# Fitting a minibinder to a helix-turn-helix regulator

The starting design is a 68-residue minibinder that lays three helices against a largely helical face of its target, a helix-turn-helix transcriptional regulator from Mammaliicoccus (possibly just one domain of it). All structures and binding effects here are computed predictions, not experimental measurements.

Target sequence: MTVVIKSRYLKELMFLKGYNLSTLADEVSISISYMSQIINGKRTPSAMLATKLSKVFGVSVEELFTFKEKEESQHVQH

Starting design: SLALYMMVREHVRRARREEQAAAAGPAAAEEVEQGGGEELEELTREMLEFIRRMSPETARLFIEMAQQ

The predicted pose of the binder on its target:
Amino acid sequence: MTVVIKSRYLKELMFLKGYNLSTLADEVSISISYMSQIINGKRTPSAMLATKLSKVFGVSVEELFTFKEKEESQHVQH
Amino acid sequence: SLALYMMVREHVRRARREEQAAAAGPAAAEEVEQGGGEELEELTREMLEFIRRMSPETARLFIEMAQQ
């Protein structure tokens, strides 16, 4: 299972709420370096961190992250 | 459920240690582990509440993510 943050949407939310990289990292209690890696898609956040980020912006995890199963060849729509 | 609570708590314990090690090094991670029992419970509760608010399908995937 693969989880990817929606980087463009996250950046939009940061602008709307007045967060920068430093203040957001501080809000969720991680380093600026780690936050940068997540925002740029270089690192997958933990489920705990995903929870914290979603709470900060008041959005669902489904809005902020894309969840992918290991494969997409099974396009079941039911 | 009790099983979900215990899984989430274990995930939170591990994730806190890993994030502190990445941010501040192994010594800081060990220090957090020793002094953070009530923070562990608070984060565990927050994550459980978050899972409760998810659709069942999303909750399943998120729990699977936490087990990684």

On binder helix 1, His11, Val12, Ala15 and Arg16 gather around target Met48, while binder Glu19 reaches target Ile30, Tyr34 and Ser46. Helix 2 pairs its Glu46 with target Lys55 and rests its Phe50 on target Thr51, Ser54 and Val61. The following loop and helix 3 hydrogen-bond to target Glu62 and cover a nonpolar patch that includes target Val61 and Phe67.

Each trial mutates the working design, the best binder so far, and is compared with it.

## 1. Phe50Trp

What happens when Phe50Trp enlarges an aromatic ring on helix 2?

Prediction: The mutation is expected to reduce affinity greatly. Phenylalanine lies against target Thr51, Ser54 and Val61, whereas tryptophan yields no reliable binding arrangement. The space probably suits a single ring better than a fused pair.

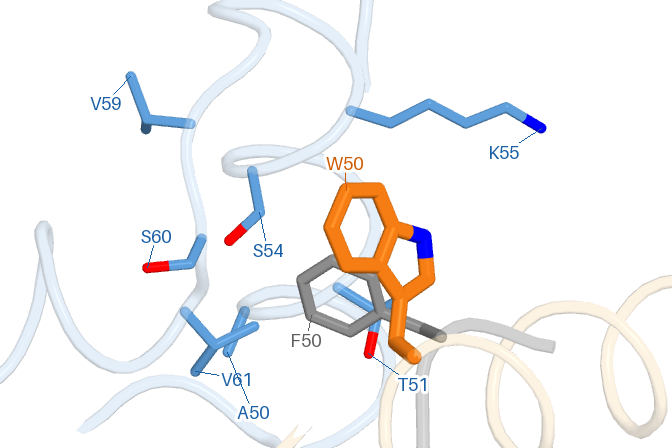
Phe50Trp, with the old side chain gray, the new one orange and target residues, including Thr51, Ser54 and Val61, blue. The close-ups each come from a single predicted structure, whose polar contacts are dashed; a bond that most other predictions lack is treated as absent in the text.

## 2. Arg16Pro

How does helix 1 respond to Arg16Pro?

Prediction: This is a far poorer predicted binder. Arginine leans on target Met48; with proline, the binder's placement becomes uncertain. Proline lacks the backbone NH that a helix uses for hydrogen bonding, so it may distort this whole stretch.

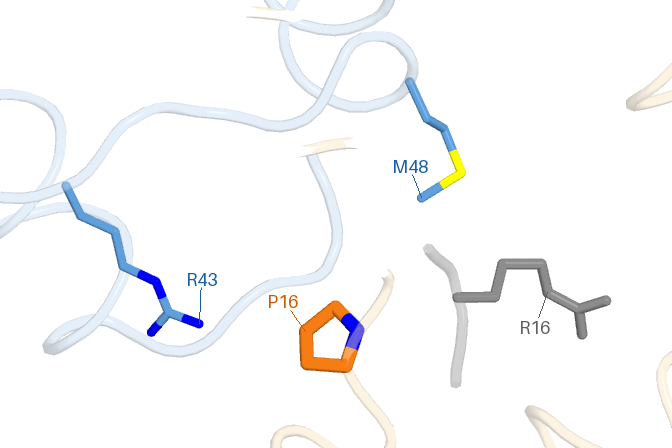
Arg16Pro laid onto the earlier design's pose, with target Arg43 and Met48.

## 3. Phe62Arg

What does Phe62Arg do by placing a charge on helix 3?

Prediction: Expect it to reduce affinity sharply. The ring covers target Ala47, Ala50, Val61 and Phe67, and no trustworthy complex emerges with arginine. These nonpolar neighbours presumably offer a buried charge nothing in return for the water it loses.

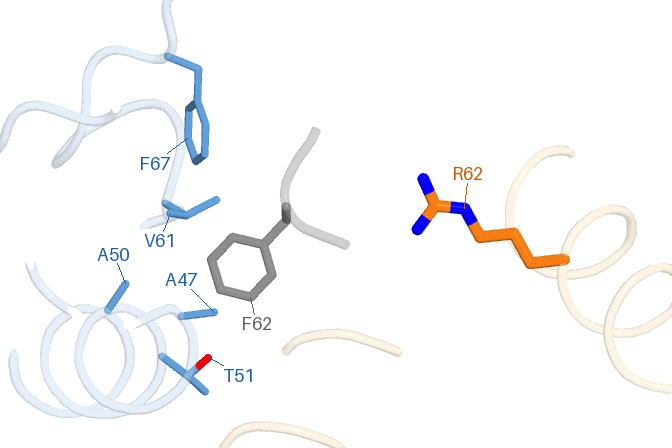
Phe62Arg overlaid on the earlier pose, with target Ala47, Ala50, Val61 and Phe67.

## 4. Met54Ser

In the loop after helix 2, what follows from Met54Ser?

Prediction: A much poorer predicted binder results. Methionine touches target Val61, while the serine variant cannot be placed reliably. A short, polar side chain probably cannot supply that hydrophobic contact.

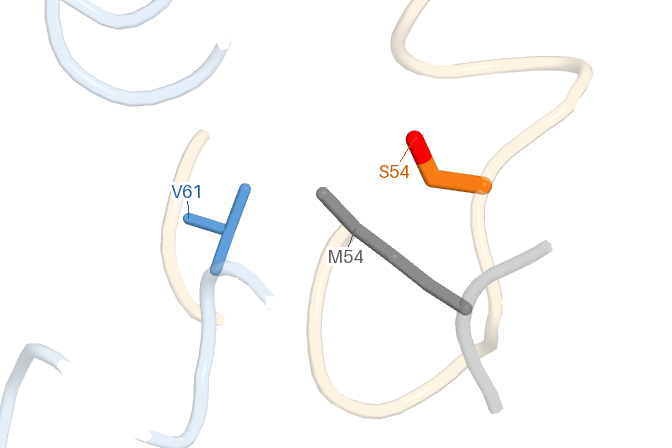
Met54Ser beside target Val61.

## 5. Phe62Met

How does a nonpolar exchange on helix 3, Phe62Met, fare?

Prediction: It too is expected to reduce affinity greatly. The ring's fit against target Ala47, Ala50, Val61 and Phe67 gives way to an ill-defined complex. Taken with the arginine result, this suggests that the site needs a broad, rigid shape as well as hydrophobicity.

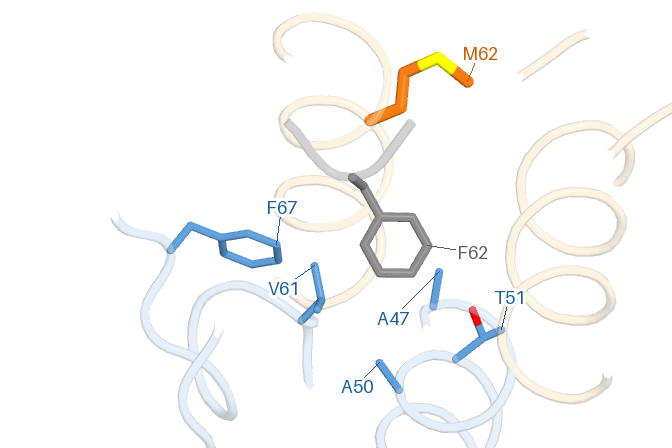
Phe62Met overlaid on the earlier pose, with target Ala47, Val61 and Phe67.

## 6. Glu57Arg

What comes of reversing a charge early in helix 3 with Glu57Arg?

Prediction: The mutation is expected to enhance affinity and enters the working design. Glutamate has no lasting contact, and arginine only grazes target Phe67 and Glu69. Elsewhere, binder Glu46 and Phe50 settle against target Lys55 and binder Thr58 against target Phe67, while binder Phe62 leaves target Ala50. A positive charge may sit more comfortably near the target's acidic Glu69.

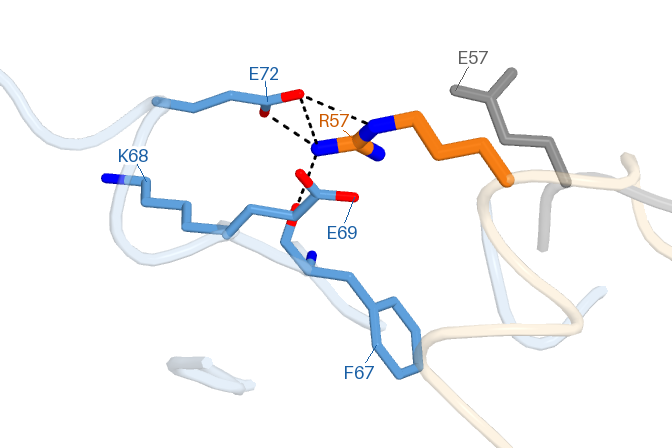
Glu57Arg with target Phe67, Lys68, Glu69 and Glu72.

## 7. Ala22Glu

What if Ala22Glu adds an acid to helix 1?

Prediction: The variant is a better predicted binder and is carried forward. Alanine makes no consistent contact, but glutamate forms a salt bridge with target Arg43, the likely source of the gain. Binder Ala23 also rests on target Ser31, while binder Met65 loses touch with target Phe67.

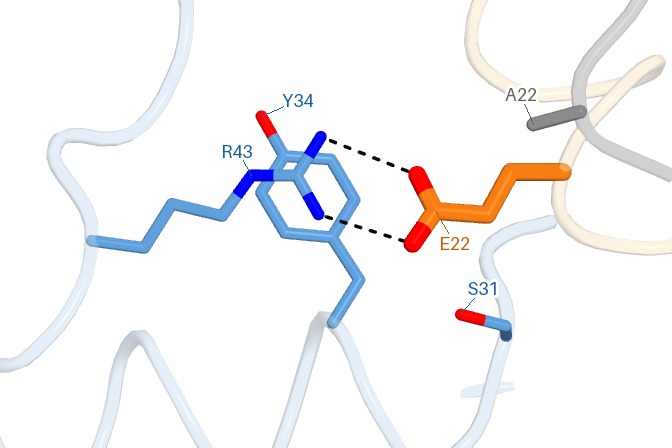
Ala22Glu with target Ser31, Tyr34 and Arg43.

## 8. Ser55His

How does the loop before helix 3 take Ser55His?

Prediction: Modelled affinity falls steeply. Serine hydrogen-bonds to target Glu62, and histidine leaves the binding mode unresolved. Histidine can also donate a hydrogen bond, but its ring may be too bulky to do so here.

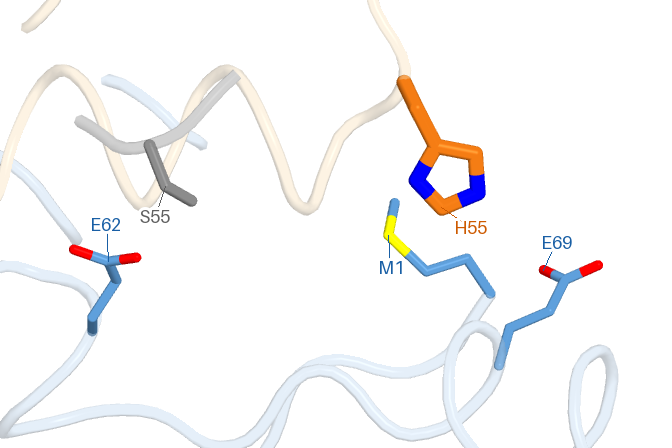
Ser55His overlaid on the earlier pose, with target Met1, Glu62 and Glu69.

## 9. Val12Tyr

What is the effect of Val12Tyr on helix 1?

Prediction: It makes a far poorer predicted binder. Valine nestles against target Met48; tyrosine gives no dependable complex. A large ring plausibly crowds the cluster around that methionine.

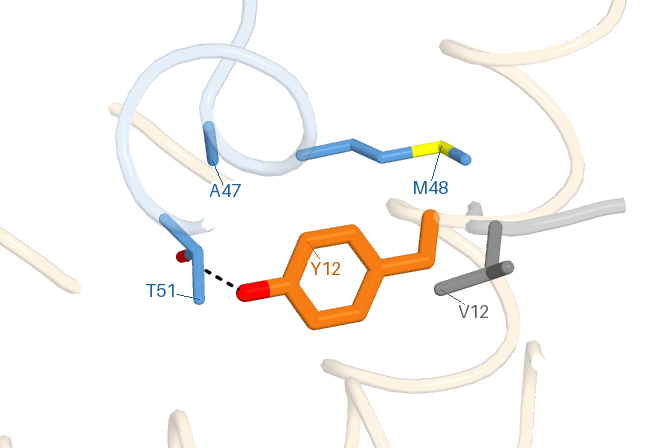
Val12Tyr with target Ala47, Met48 and Thr51.

## 10. Arg57Val

Returning to helix 3, what does Arg57Val do?

Prediction: It is expected to reduce affinity greatly. Arginine has no persistent target contact in the working design, yet the valine variant finds no convincing placement, so direct contacts do not explain the loss. Valine's branched side chain suits helices less well than arginine or glutamate, which may contribute.

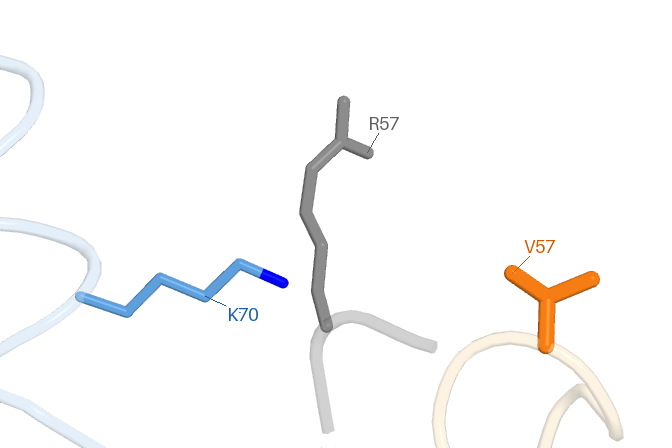
Arg57Val overlaid on the earlier pose, with target Lys70.

## 11. Leu61Tyr

One turn further along helix 3, how does Leu61Tyr compare?

Prediction: This is a much poorer predicted binder. Leucine rests on target Phe67. Tyrosine keeps that contact, reaches target Met1 and Glu69, and hydrogen-bonds to the latter. The added contacts do not account for the result, though fitting a larger, more polar group may carry a cost.

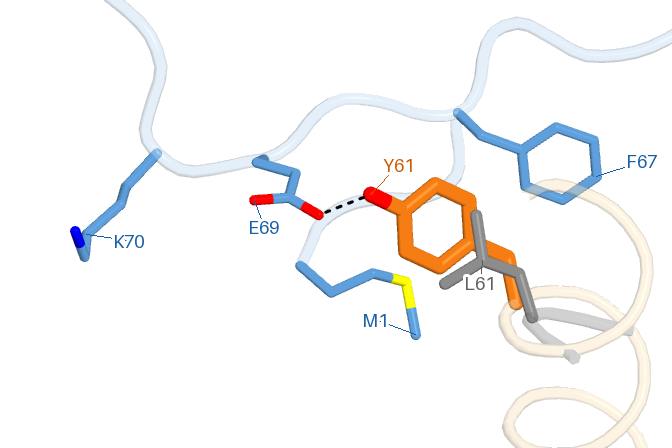
Leu61Tyr with target Met1, Phe67, Glu69 and Lys70.

## 12. Met47Asn

What happens when Met47Asn puts an amide on helix 2?

Prediction: The mutation is expected to reduce affinity severely. Methionine stretches across target Ala47, Met48 and Thr51, whereas asparagine leaves the complex in doubt. It is probably too short and polar for this surface.

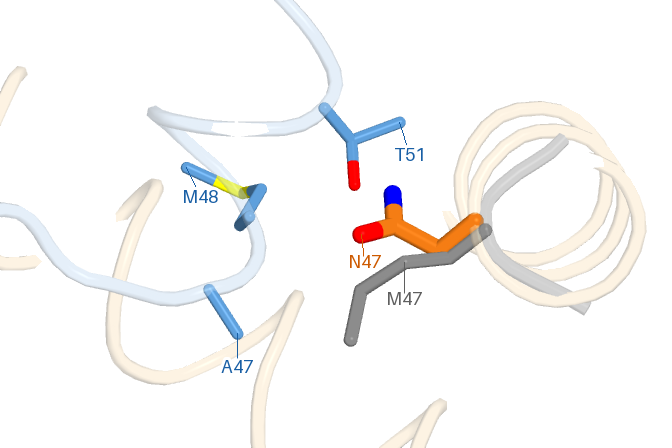
Met47Asn overlaid on the earlier pose, with target Ala47, Met48 and Thr51.

## 13. Gln20Ala

What does trimming a helix 1 side chain with Gln20Ala bring?

Prediction: A better predicted binder, which becomes the working design. Glutamine only brushes target Ser29 and alanine has no regular partner, so the contacts offer little explanation. Alanine's strong preference for helices might steady the binder.

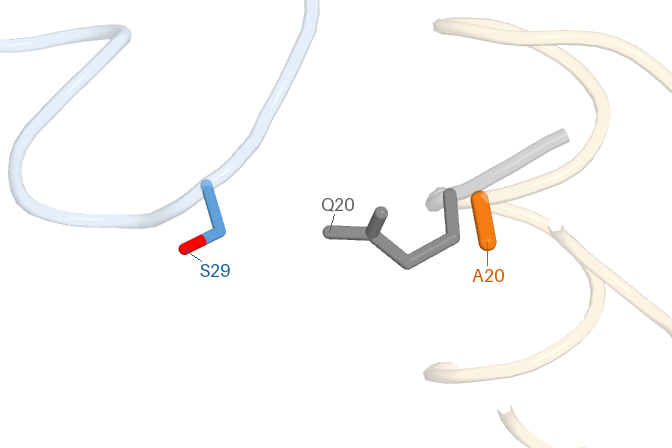
Gln20Ala beside target Ser29.

## 14. Glu19Tyr

Next door on helix 1, how does Glu19Tyr fare?

Prediction: It is expected to reduce affinity. Glutamate lies against target Ile30 and Tyr34 and hydrogen-bonds to target Ser46. Tyrosine retains these contacts, adds packing against target Ser46, Met48 and Leu49, and hydrogen-bonds to the target's Tyr34 and Ser46 backbone. However, binder Glu22 loses its salt bridge to target Arg43, which may outweigh the additions.

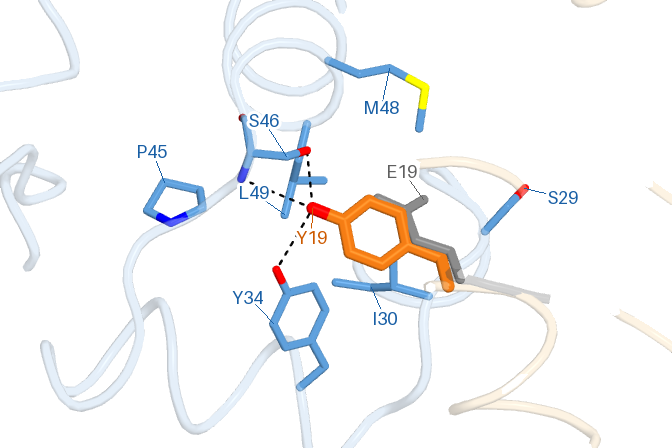
Glu19Tyr with target Ile30, Tyr34, Ser46, Met48 and Leu49.

## 15. Thr58Ser

What changes when Thr58Ser removes a methyl group from helix 3?

Prediction: The variant is a poorer predicted binder. Serine preserves the hydrogen bond and packing with target Glu62 but no longer touches target Phe67. Threonine seems to do double duty, its hydroxyl serving the acid and its methyl the ring.

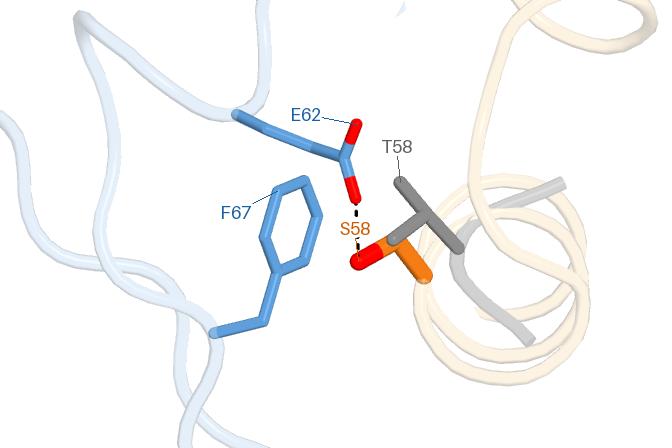
Thr58Ser with target Glu62 and Phe67.

## 16. Glu46Arg

How does a charge reversal on helix 2, Glu46Arg, play out?

Prediction: Expect it to reduce affinity greatly. Glutamate's salt bridge with target Lys55 is replaced by neighbouring positive charges, which likely repel. Contacts also lapse further away, as binder Glu19, Thr58 and Met65 part from target Tyr34, Phe67 and Pro45, respectively.

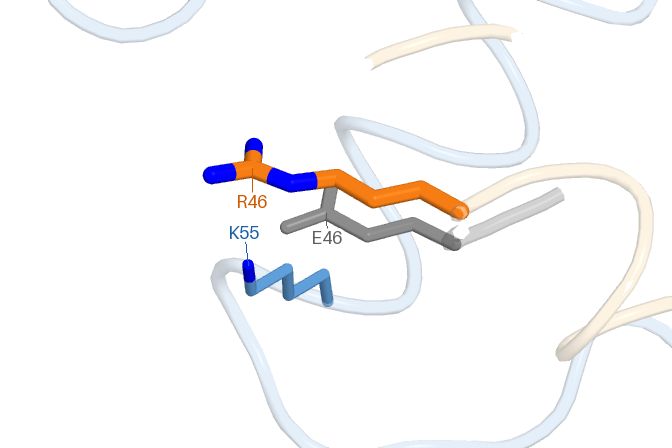
Glu46Arg beside target Lys55.

## 17. Glu46Asp

And what of a shorter acid at the same position, Glu46Asp?

Prediction: This mutation is expected to enhance affinity and is kept. Aspartate, like glutamate, lies against target Lys55 and forms a salt bridge with it. The contacts do not distinguish them, but a shorter side chain may give up less freedom on pairing.

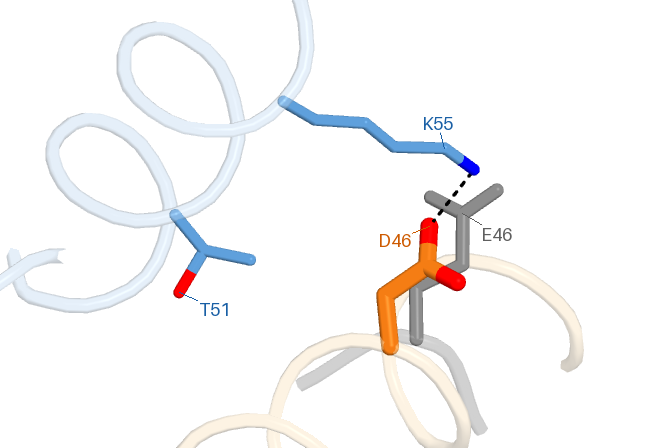
Glu46Asp with target Thr51 and Lys55.

## 18. His11Phe

What follows when His11Phe exchanges rings on helix 1?

Prediction: The result is a far poorer predicted binder. Histidine touches target Ala47 and Met48 and hydrogen-bonds to the latter's backbone; with phenylalanine, no credible arrangement appears. The nonpolar ring cannot make that bond, which may help position the helix.

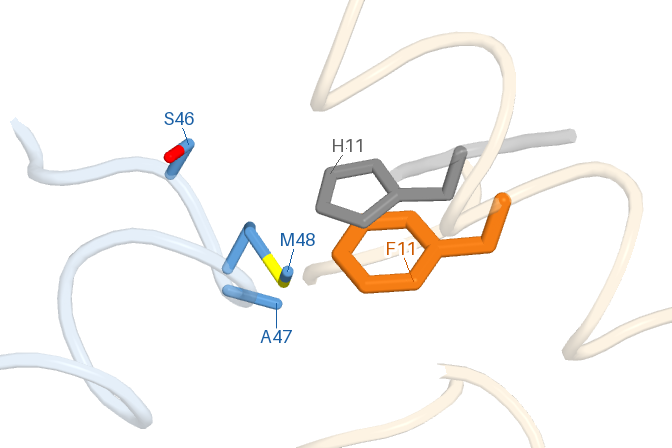
His11Phe with target Ser46, Ala47 and Met48.

## 19. Met47Asp

How does helix 2 respond to Met47Asp?

Prediction: The mutation is expected to reduce affinity sharply. Methionine's contacts with target Ala47, Met48 and Thr51 give way to an uncertain complex. Since neutral asparagine also fares badly, lost nonpolar reach is a likelier cause than charge alone.

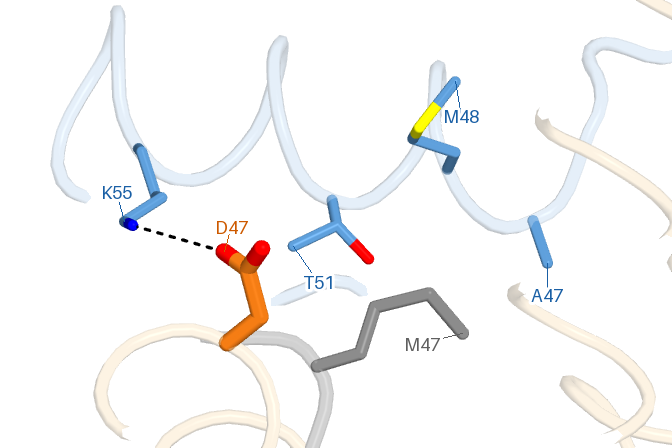
Met47Asp with target Ala47, Met48, Thr51 and Lys55.

## What this target wants from a binder

The best design carries Gln20Ala/Ala22Glu/Glu46Asp/Glu57Arg and is a far better predicted binder than the start.

Final design: SLALYMMVREHVRRARREEAAEAAGPAAAEEVEQGGGEELEELTRDMLEFIRRMSPRTARLFIEMAQQ

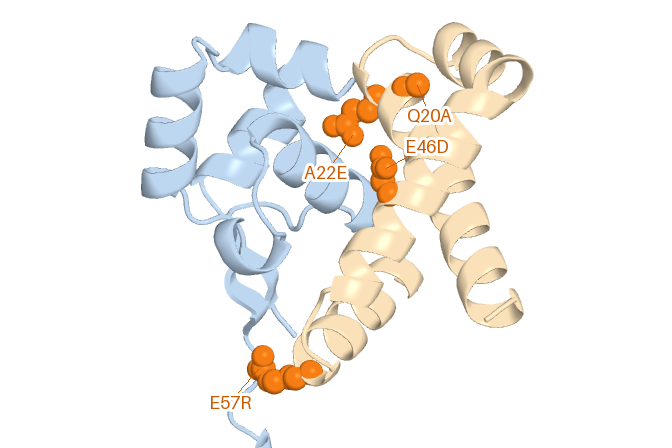
The final complex, with the target pale blue, the binder pale orange and side chains that differ from the start as orange spheres.

The predictions favor a closely fitted nonpolar centre. On the binder, that means compact Val12 against target Met48, long Met47 across target Ala47, Met48 and Thr51, and Leu61 on target Phe67. Binder Phe50, Met54 and Phe62 surround target Val61, and each is preferred to the replacements tried.

They also favor precise hydrogen bonds: binder His11 to the backbone of target Met48, and the small hydroxyl side chains of binder Ser55 and Thr58 to target Glu62.

Around this centre, they favor complementary charges. In the final model, binder Glu22 pairs with target Arg43, binder Glu42 and Asp46 with target Lys55, and binder Arg57 and Arg60 with target Glu69. At binder position 20, which has little to touch, alanine is preferred to glutamine.

The predictions argue against proline within helix 1, valine at binder position 57, short polar or charged groups in the nonpolar centre, and a positive charge facing target Lys55. They also disfavor the bulkier rings tried at binder positions 12, 19, 50, 55 and 61, even where those rings add contacts.